# Tuning a minibinder against an mRNA interferase

The target is an mRNA interferase from a Deltaproteobacteria bacterium.

Target sequence: MAGSSTAVARPRRGDVWLVALDPTVGSEIRKTRPAVIVQNDHSNRTASTTIVAPVTSRARSRLYPNEAFVRAGEGGCRLDSIVLARQIRCVDHARLVRRLGKLRPLTLAAVDRALLITLGLIDL

Starting binder: MAKELLKELWNEVKNEKNPTLFEVEQYANVFKAFAKRYGGFAKEAKKILLKLLKQYKDSDSKKIIEKAIKAIQ

Modelled complex:
Amino acid sequence: MAGSSTAVARPRRGDVWLVALDPTVGSEIRKTRPAVIVQNDHSNRTASTTIVAPVTSRARSRLYPNEAFVRAGEGGCRLDSIVLARQIRCVDHARLVRRLGKLRPLTLAAVDRALLITLGLIDL
Amino acid sequence: MAKELLKELWNEVKNEKNPTLFEVEQYANVFKAFAKRYGGFAKEAKKILLKLLKQYKDSDSKKIIEKAIKAIQ
């Protein structure tokens, strides 16, 4: 039995969910859009919040070090996309609209690298 | 365990047919990052990059992988 029909499905790390990000302030990424769940699964199971890294369509010919590439079709993303590790955000589960899919292990590892760089845990 | 994760990532990457240069660069960066963050896995990450160097035939992919190998020392 895949998905949720009667109970709130819990996010799992590496999932891509449609997430309502508004309201926001300033340069914070807006709208309802795909985002990768990056919080650990123990916390995903027990907390009322999770942590997401938003996804946006790729508009540039090069990838910045704090970004990860997602191929069109992966995780339910319709276009070649990038994960914006710099825009990670704690969100209440109420902001989670629906699950779109799941990243492949290599893609999630690329997100992990982007997070480490963003948080200053590894050098470029 | 980080060793098991590297094995899983290698199995995924070795089976990817016709990756784009963006994807090759992402693979190189992932294995380089493991080596730099976790010094105890530099040897294993370097072995994977050497396998990718043999697997890819095009000049641009080879240059990307060679650069990552050099960065690990």

Every structure and binding outcome here comes from prediction, and nothing has been measured.

## Trial 1

Problem: In the starting binder, our first baseline, Val30 rests against the target's Ala109 and Ala110, and Arg37 against its Leu116 and Ile122. Are Val30 to Lys and Arg37 to Ala, both in helix 2, worth making?

Solution: Probably not; binding is predicted to fall. No reliable complex emerges. A charged lysine may fit poorly against the alanines, though either mutation could be responsible.

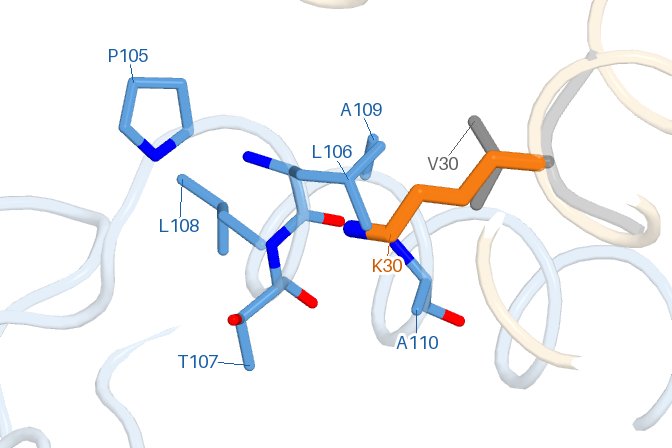
Val30 to Lys, overlaid on the earlier pose near target Ala109 and Ala110, with the old side chain gray, the new one orange and target residues blue. The close-ups each come from a single predicted structure, whose polar contacts are dashed; the text goes by what most predictions agree on, which may be fewer bonds.

## Trial 2

Problem: The binder's loop residue Glu16 forms salt bridges with target Arg71 and Arg104. Does Glu16 to Asp improve, impair or maintain binding?

Solution: It likely maintains predicted binding, and the baseline stays. The shorter acid reaches only Arg71, while binder Phe31 picks up target Leu106. Keeping the negative charge may be enough.

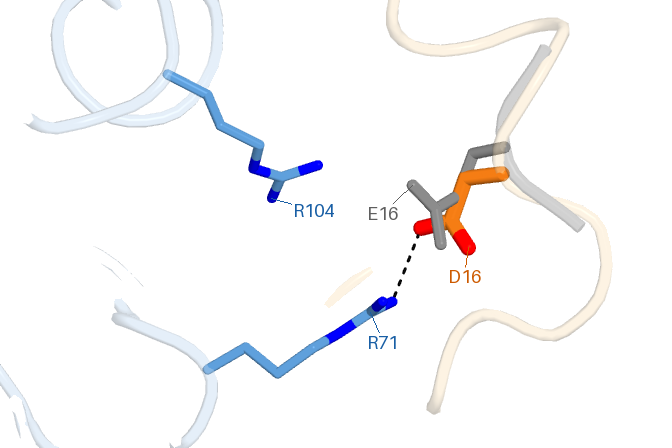
Glu16 to Asp beside target Arg71 and Arg104.

## Trial 3

Problem: In binder helix 2, Phe22 touches target Arg58, Ser61 and Phe69, and Arg37 touches target Leu116 and Ile122. Is Phe22 to Val with Arg37 to Ala harmful or helpful?

Solution: Neither, the prediction suggests, so the baseline stands. Val22 keeps only Phe69 and Ala37 just grazes Ile122, though new contacts elsewhere may compensate. Tolerance of Ala37 here points toward Lys30 as the trouble in trial 1.

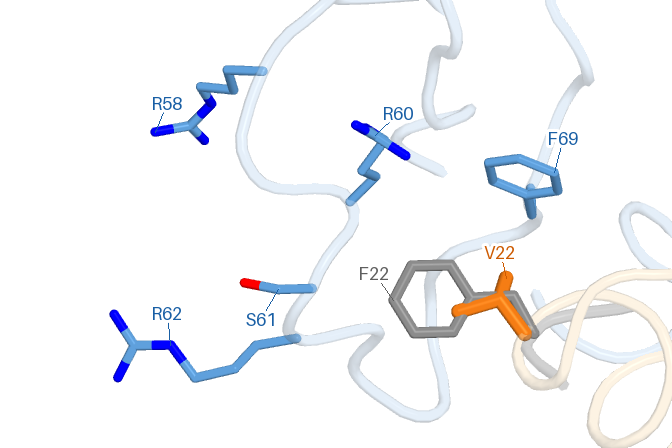
Phe22 to Val near target Arg58, Ser61 and Phe69.

## Trial 4

Problem: Binder Glu16 pairs with target Arg71 and Arg104, while Glu23, in binder helix 2, pairs with Arg71 and leans on target Phe69. With Glu16 to Arg and Glu23 to Tyr, does binding go down?

Solution: Yes, predicted binding drops, and the binder's placement becomes uncertain. Removing two acids and adding a positive charge beside arginines plausibly turns attraction into repulsion.

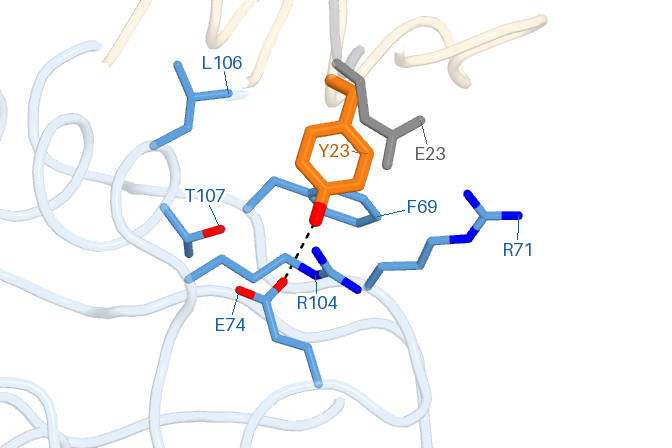
Glu23 to Tyr near target Phe69, Arg71 and Arg104.

## Trial 5

Problem: Binder Val30 covers target Ala109 and Ala110, while Lys36, further along the binder's helix, only brushes target Leu124. Is Val30 to Ala with Lys36 to Asn worthwhile?

Solution: Probably not; weaker binding is predicted, without a dependable bound structure. Alanine may leave a gap against the target helix, but its effect cannot be separated from Asn36's.

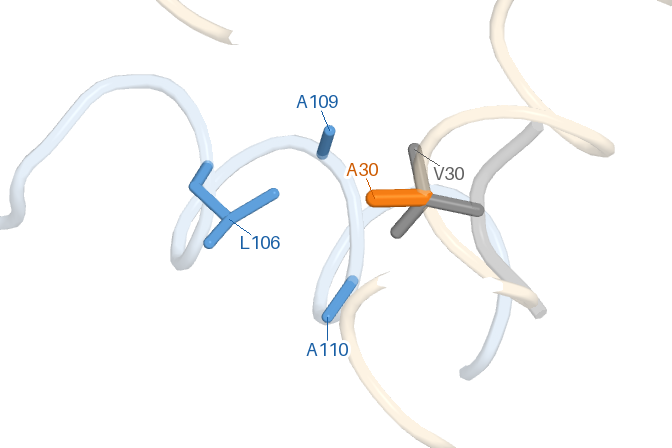
Val30 to Ala facing target Leu106, Ala109 and Ala110.

## Trial 6

Problem: Glu16 to Gln neutralizes the binder's partner for target Arg71 and Arg104, and Val30 to Ile enlarges the residue on target Ala109 and Ala110. Is binding improved, impaired or maintained?

Solution: Likely impaired, according to a prediction that settles on no clear arrangement. Lost charge, crowding at position 30 or both could explain it.

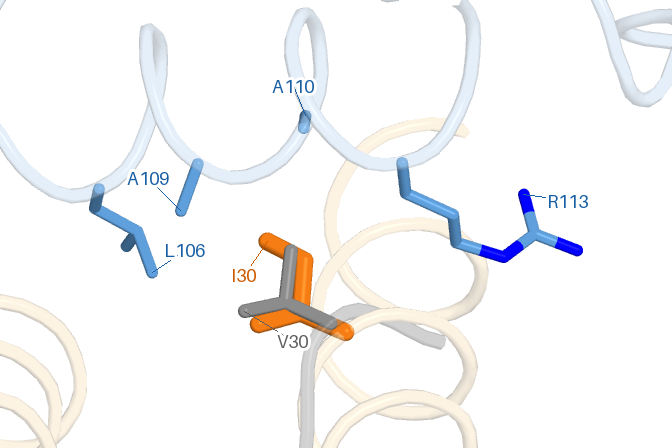
Val30 to Ile near target Ala109, Ala110 and Arg113.

## Trial 7

Problem: Glu12, in binder helix 1, pairs with target Arg104 and hydrogen-bonds to the backbone of target Leu106. Binder Gln26 bonds to the backbone of target Phe69. Is Glu12 to Ala with Gln26 to Asn harmful or helpful?

Solution: Harmful, going by the prediction, and no trustworthy complex forms. Alanine cannot make Glu12's polar bonds, and the shorter asparagine may add strain.

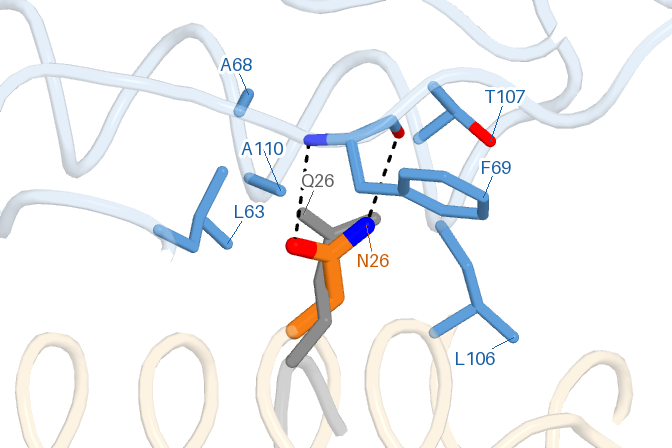
Gln26 to Asn near target Phe69 and Ala110.

## Trial 8

Problem: The ring of binder Phe22 lies against target Arg58, Ser61 and Phe69. If we introduce Phe22 to Leu, does binding go down?

Solution: No, predicted binding goes up, and Leu22 enters the baseline. It keeps Arg58 and Phe69 and trades Ser61 for target Leu63. Leucine seems to suit this hydrophobic spot, reaching further than valine with less bulk than phenylalanine.

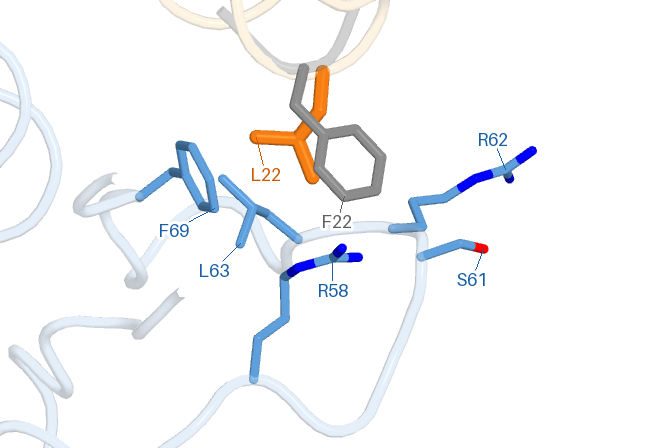
Phe22 to Leu among target Arg58, Leu63 and Phe69.

## Trial 9

Problem: Leu9, in binder helix 1, nestles against target Pro105, Leu106 and Ala109, and binder Gln26 bonds to target Phe69's backbone. Are Leu9 to Met and Gln26 to Ile worth trying?

Solution: Probably not; binding is predicted to fall sharply, with no convincing docking. Isoleucine's side chain cannot hydrogen-bond, and methionine may disturb a snug fit, but their shares are unknown.

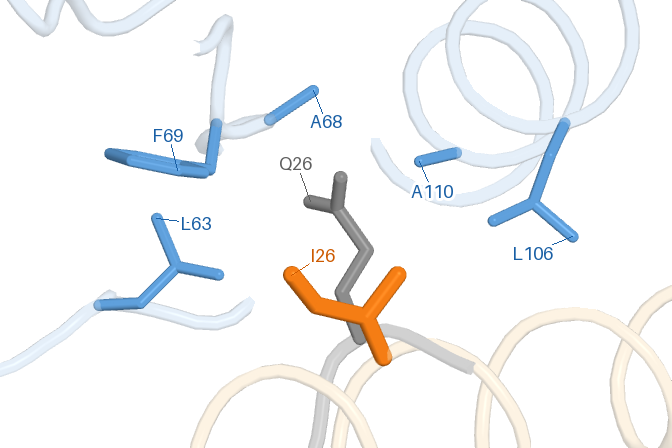
Gln26 to Ile near target Ala68, Phe69 and Ala110.

## Trial 10

Problem: The binder's Lys7, in helix 1, and Lys32, in helix 2, make no lasting contact with the target. Do Lys7 to Glu and Lys32 to Gln improve, impair or maintain binding?

Solution: They likely improve predicted binding, and both join the baseline. Neither new residue engages the target, so their contacts offer no explanation, although binder Lys36 gains a hydrogen bond to target Asp123's backbone. A less positive binder may suit this arginine-rich surface.

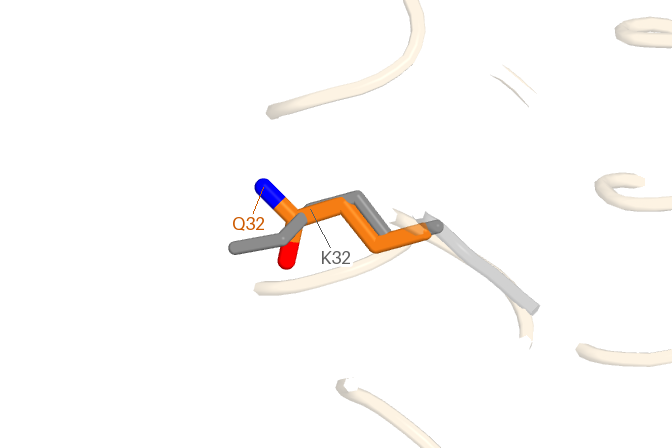
Lys32 to Gln, with no target residue near enough to draw.

## Trial 11

Problem: Binder Gln26 sits against target Phe69 and Ala110, bonding to the former's backbone. Is Gln26 to Asn alone harmful or helpful?

Solution: Harmful, apparently, as predicted binding weakens. Asn26 keeps those contacts, but target Arg104 loses its salt bridge to binder Glu16 and its packing with binder Glu12. Holding the bond with a shorter side chain may shift the binder.

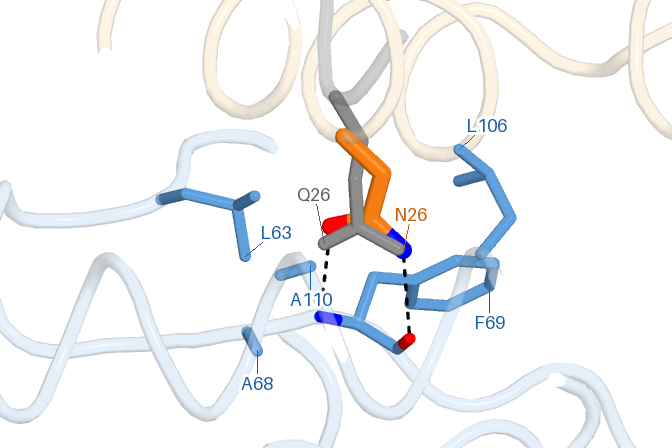
Gln26 to Asn beside target Leu63, Phe69 and Ala110.

## Trial 12

Problem: Binder Glu12 lies against target Arg104 and Leu106, with a salt bridge to the first and a backbone hydrogen bond to the second. Does Glu12 to Leu lower binding?

Solution: Yes, predicted binding drops steeply, and the binder can no longer be placed reliably. Leucine has similar bulk but makes neither bond, suggesting that the acid group is what matters.

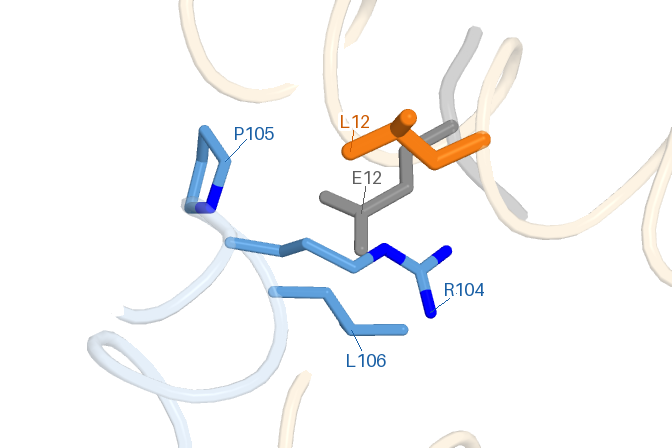
Glu12 to Leu beside target Arg104, Pro105 and Leu106.

## Trial 13

Problem: Ala33, in binder helix 2, touches target Arg113, while the binder's loop residue Tyr38 has no consistent target partner. Are Ala33 to Thr and Tyr38 to His worth it?

Solution: Probably, yes. A gain in binding is predicted, and both carry forward into the baseline. Thr33 keeps the packing and adds a hydrogen bond to Arg113, whereas His38 stays unengaged. The new hydroxyl is a plausible cause, though neither mutation is tested alone.

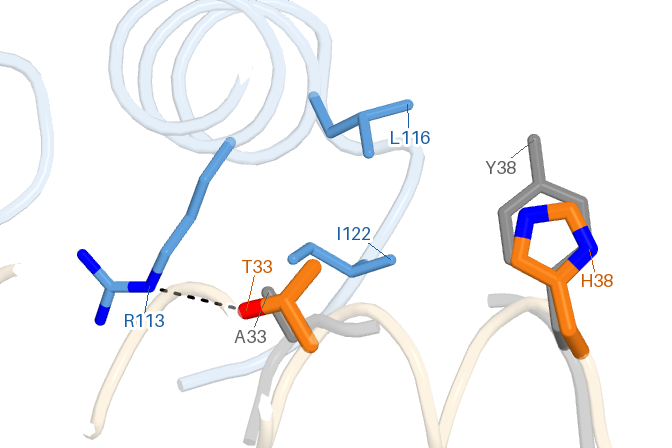
Ala33 to Thr and Tyr38 to His, with target Arg113, Leu116 and Ile122.

## Trial 14

Problem: Binder Glu23 leans on target Phe69 and pairs with target Arg71. Does Glu23 to Ala improve, impair or maintain binding?

Solution: It likely impairs predicted binding. Ala23 scarcely reaches Arg71, binder Glu16 loses target Arg104, and binder Val13 leaves target Leu106. The acid may help hold neighboring contacts in position.

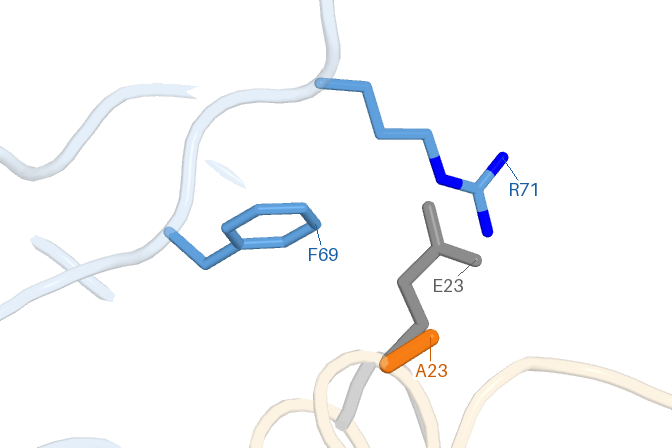
Glu23 to Ala beside target Phe69 and Arg71.

## Trial 15

Problem: Leu21, in binder helix 2, has no stable target contact, while binder Glu23 meets target Phe69 and Arg71. Is Leu21 to Phe with Glu23 to Ala harmful or helpful?

Solution: Very harmful, the prediction says. Again Ala23 hardly meets Arg71 and binder Glu16 loses target Arg104, though binder Tyr27 now hydrogen-bonds to Arg71. Comparison with trial 14 suggests Phe21 adds a cost that the contacts do not explain.

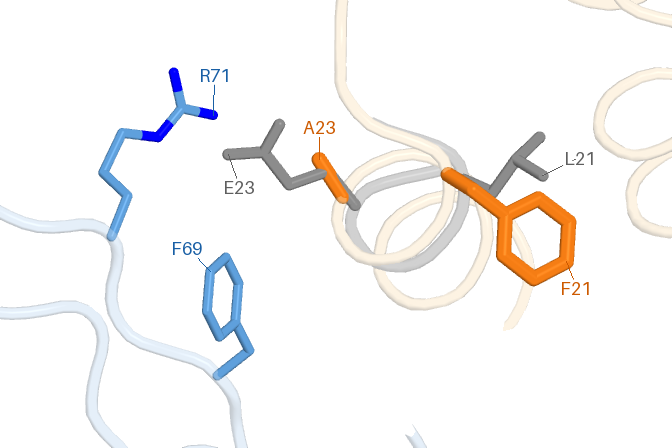
Glu23 to Ala and Leu21 to Phe, with target Phe69 and Arg71.

## Trial 16

Problem: Glu23 to Trp puts a large ring where the binder's acid meets target Phe69 and Arg71. Does binding go down?

Solution: Yes, it is predicted to drop. Trp23 spreads over target Phe69, Val70 and Arg71 but makes no salt bridge. Binder Glu16 loses target Arg104, and binder Leu22 slides from target Arg58 and Leu63 to Ser61 and Arg62. Extra surface seems a poor substitute for charge.

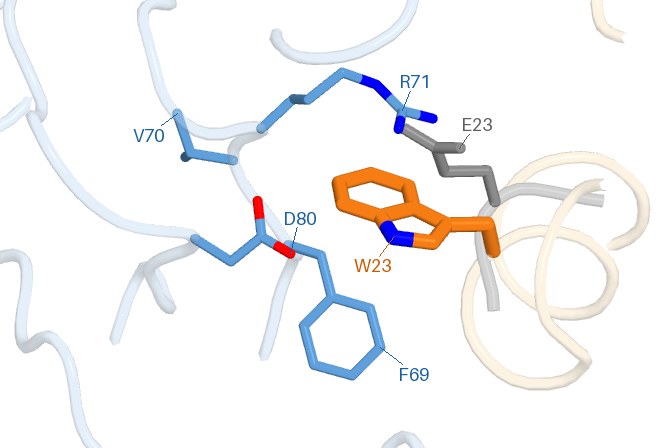
Glu23 to Trp against target Phe69, Val70 and Arg71.

## Trial 17

Problem: The binder's loop residue Thr20 has no regular target partner, and its Gln26 contacts target Phe69 and Ala110. Is Thr20 to Pro with Gln26 to Asn worthwhile?

Solution: Not for binding; little change is expected, and the baseline stays. Asn26 keeps the backbone bond, Pro20 meets Phe69, and binder Glu23 gains a salt bridge to target Arg104. Proline may offset the cost Asn26 shows on an earlier baseline.

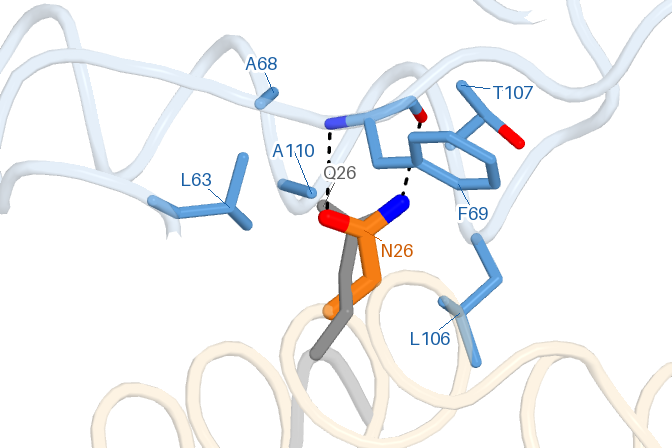
Gln26 to Asn near target Ala68, Phe69 and Ala110.

## Trial 18

Problem: Binder Glu16 bridges target Arg71 and Arg104. Does Glu16 to Trp improve, impair or maintain binding?

Solution: The prediction is that it impairs binding. Trp16 rests against both arginines but forms no salt bridges. Since aspartate is tolerated here, charge probably counts for more than contact area.

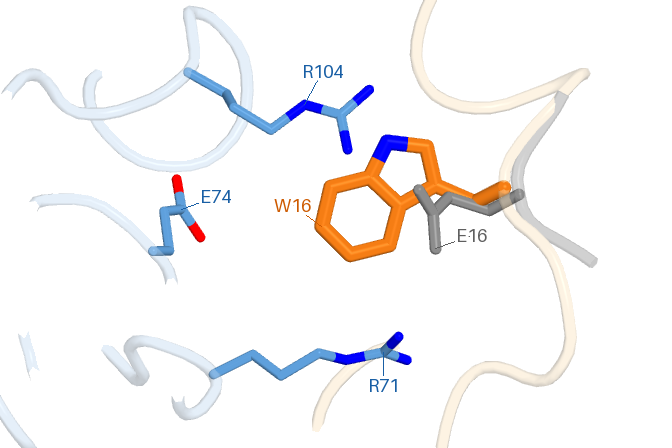
Glu16 to Trp near target Arg71, Glu74 and Arg104.

## The final design

The best design comes from trial 13 and is predicted to bind far better than the start. It carries Lys7 to Glu, Phe22 to Leu, Lys32 to Gln, Ala33 to Thr and Tyr38 to His.

Final binder: MAKELLEELWNEVKNEKNPTLLEVEQYANVFQTFAKRHGGFAKEAKKILLKLLKQYKDSDSKKIIEKAIKAIQ

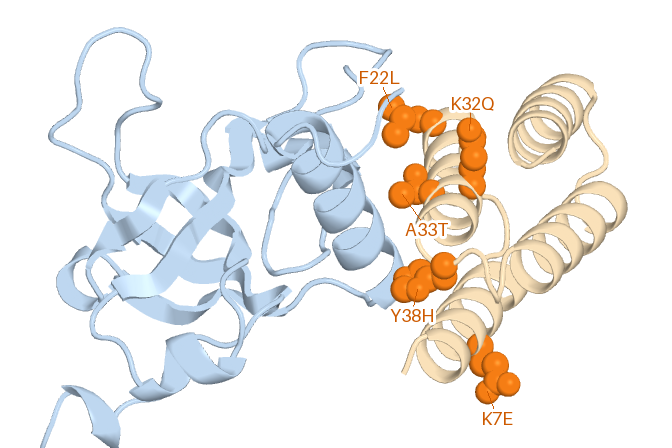
The final complex, with the target pale blue, the binder pale orange and the mutated side chains as orange spheres.

## What this target wants

The predictions favor acids at binder positions 12, 16 and 23, facing target Arg71 and Arg104. They also favor well-fitted hydrophobic side chains: binder Leu9, Val13 and Val30 around target Leu106, and binder Leu22 against target Leu63 and Phe69.

Hydrogen bonds complete the favored interface, with binder Gln26 reaching target Phe69's backbone and binder Thr33 reaching target Arg113. Thr33 and the reduced positive charge away from the interface each have support only from paired mutations.

The predictions argue against swapping the three acids for neutral or positive residues, even large ones that add packing, and against shortening binder Gln26 on its own. Binder Val30 also looks best left alone, although every replacement tried there comes with a second mutation.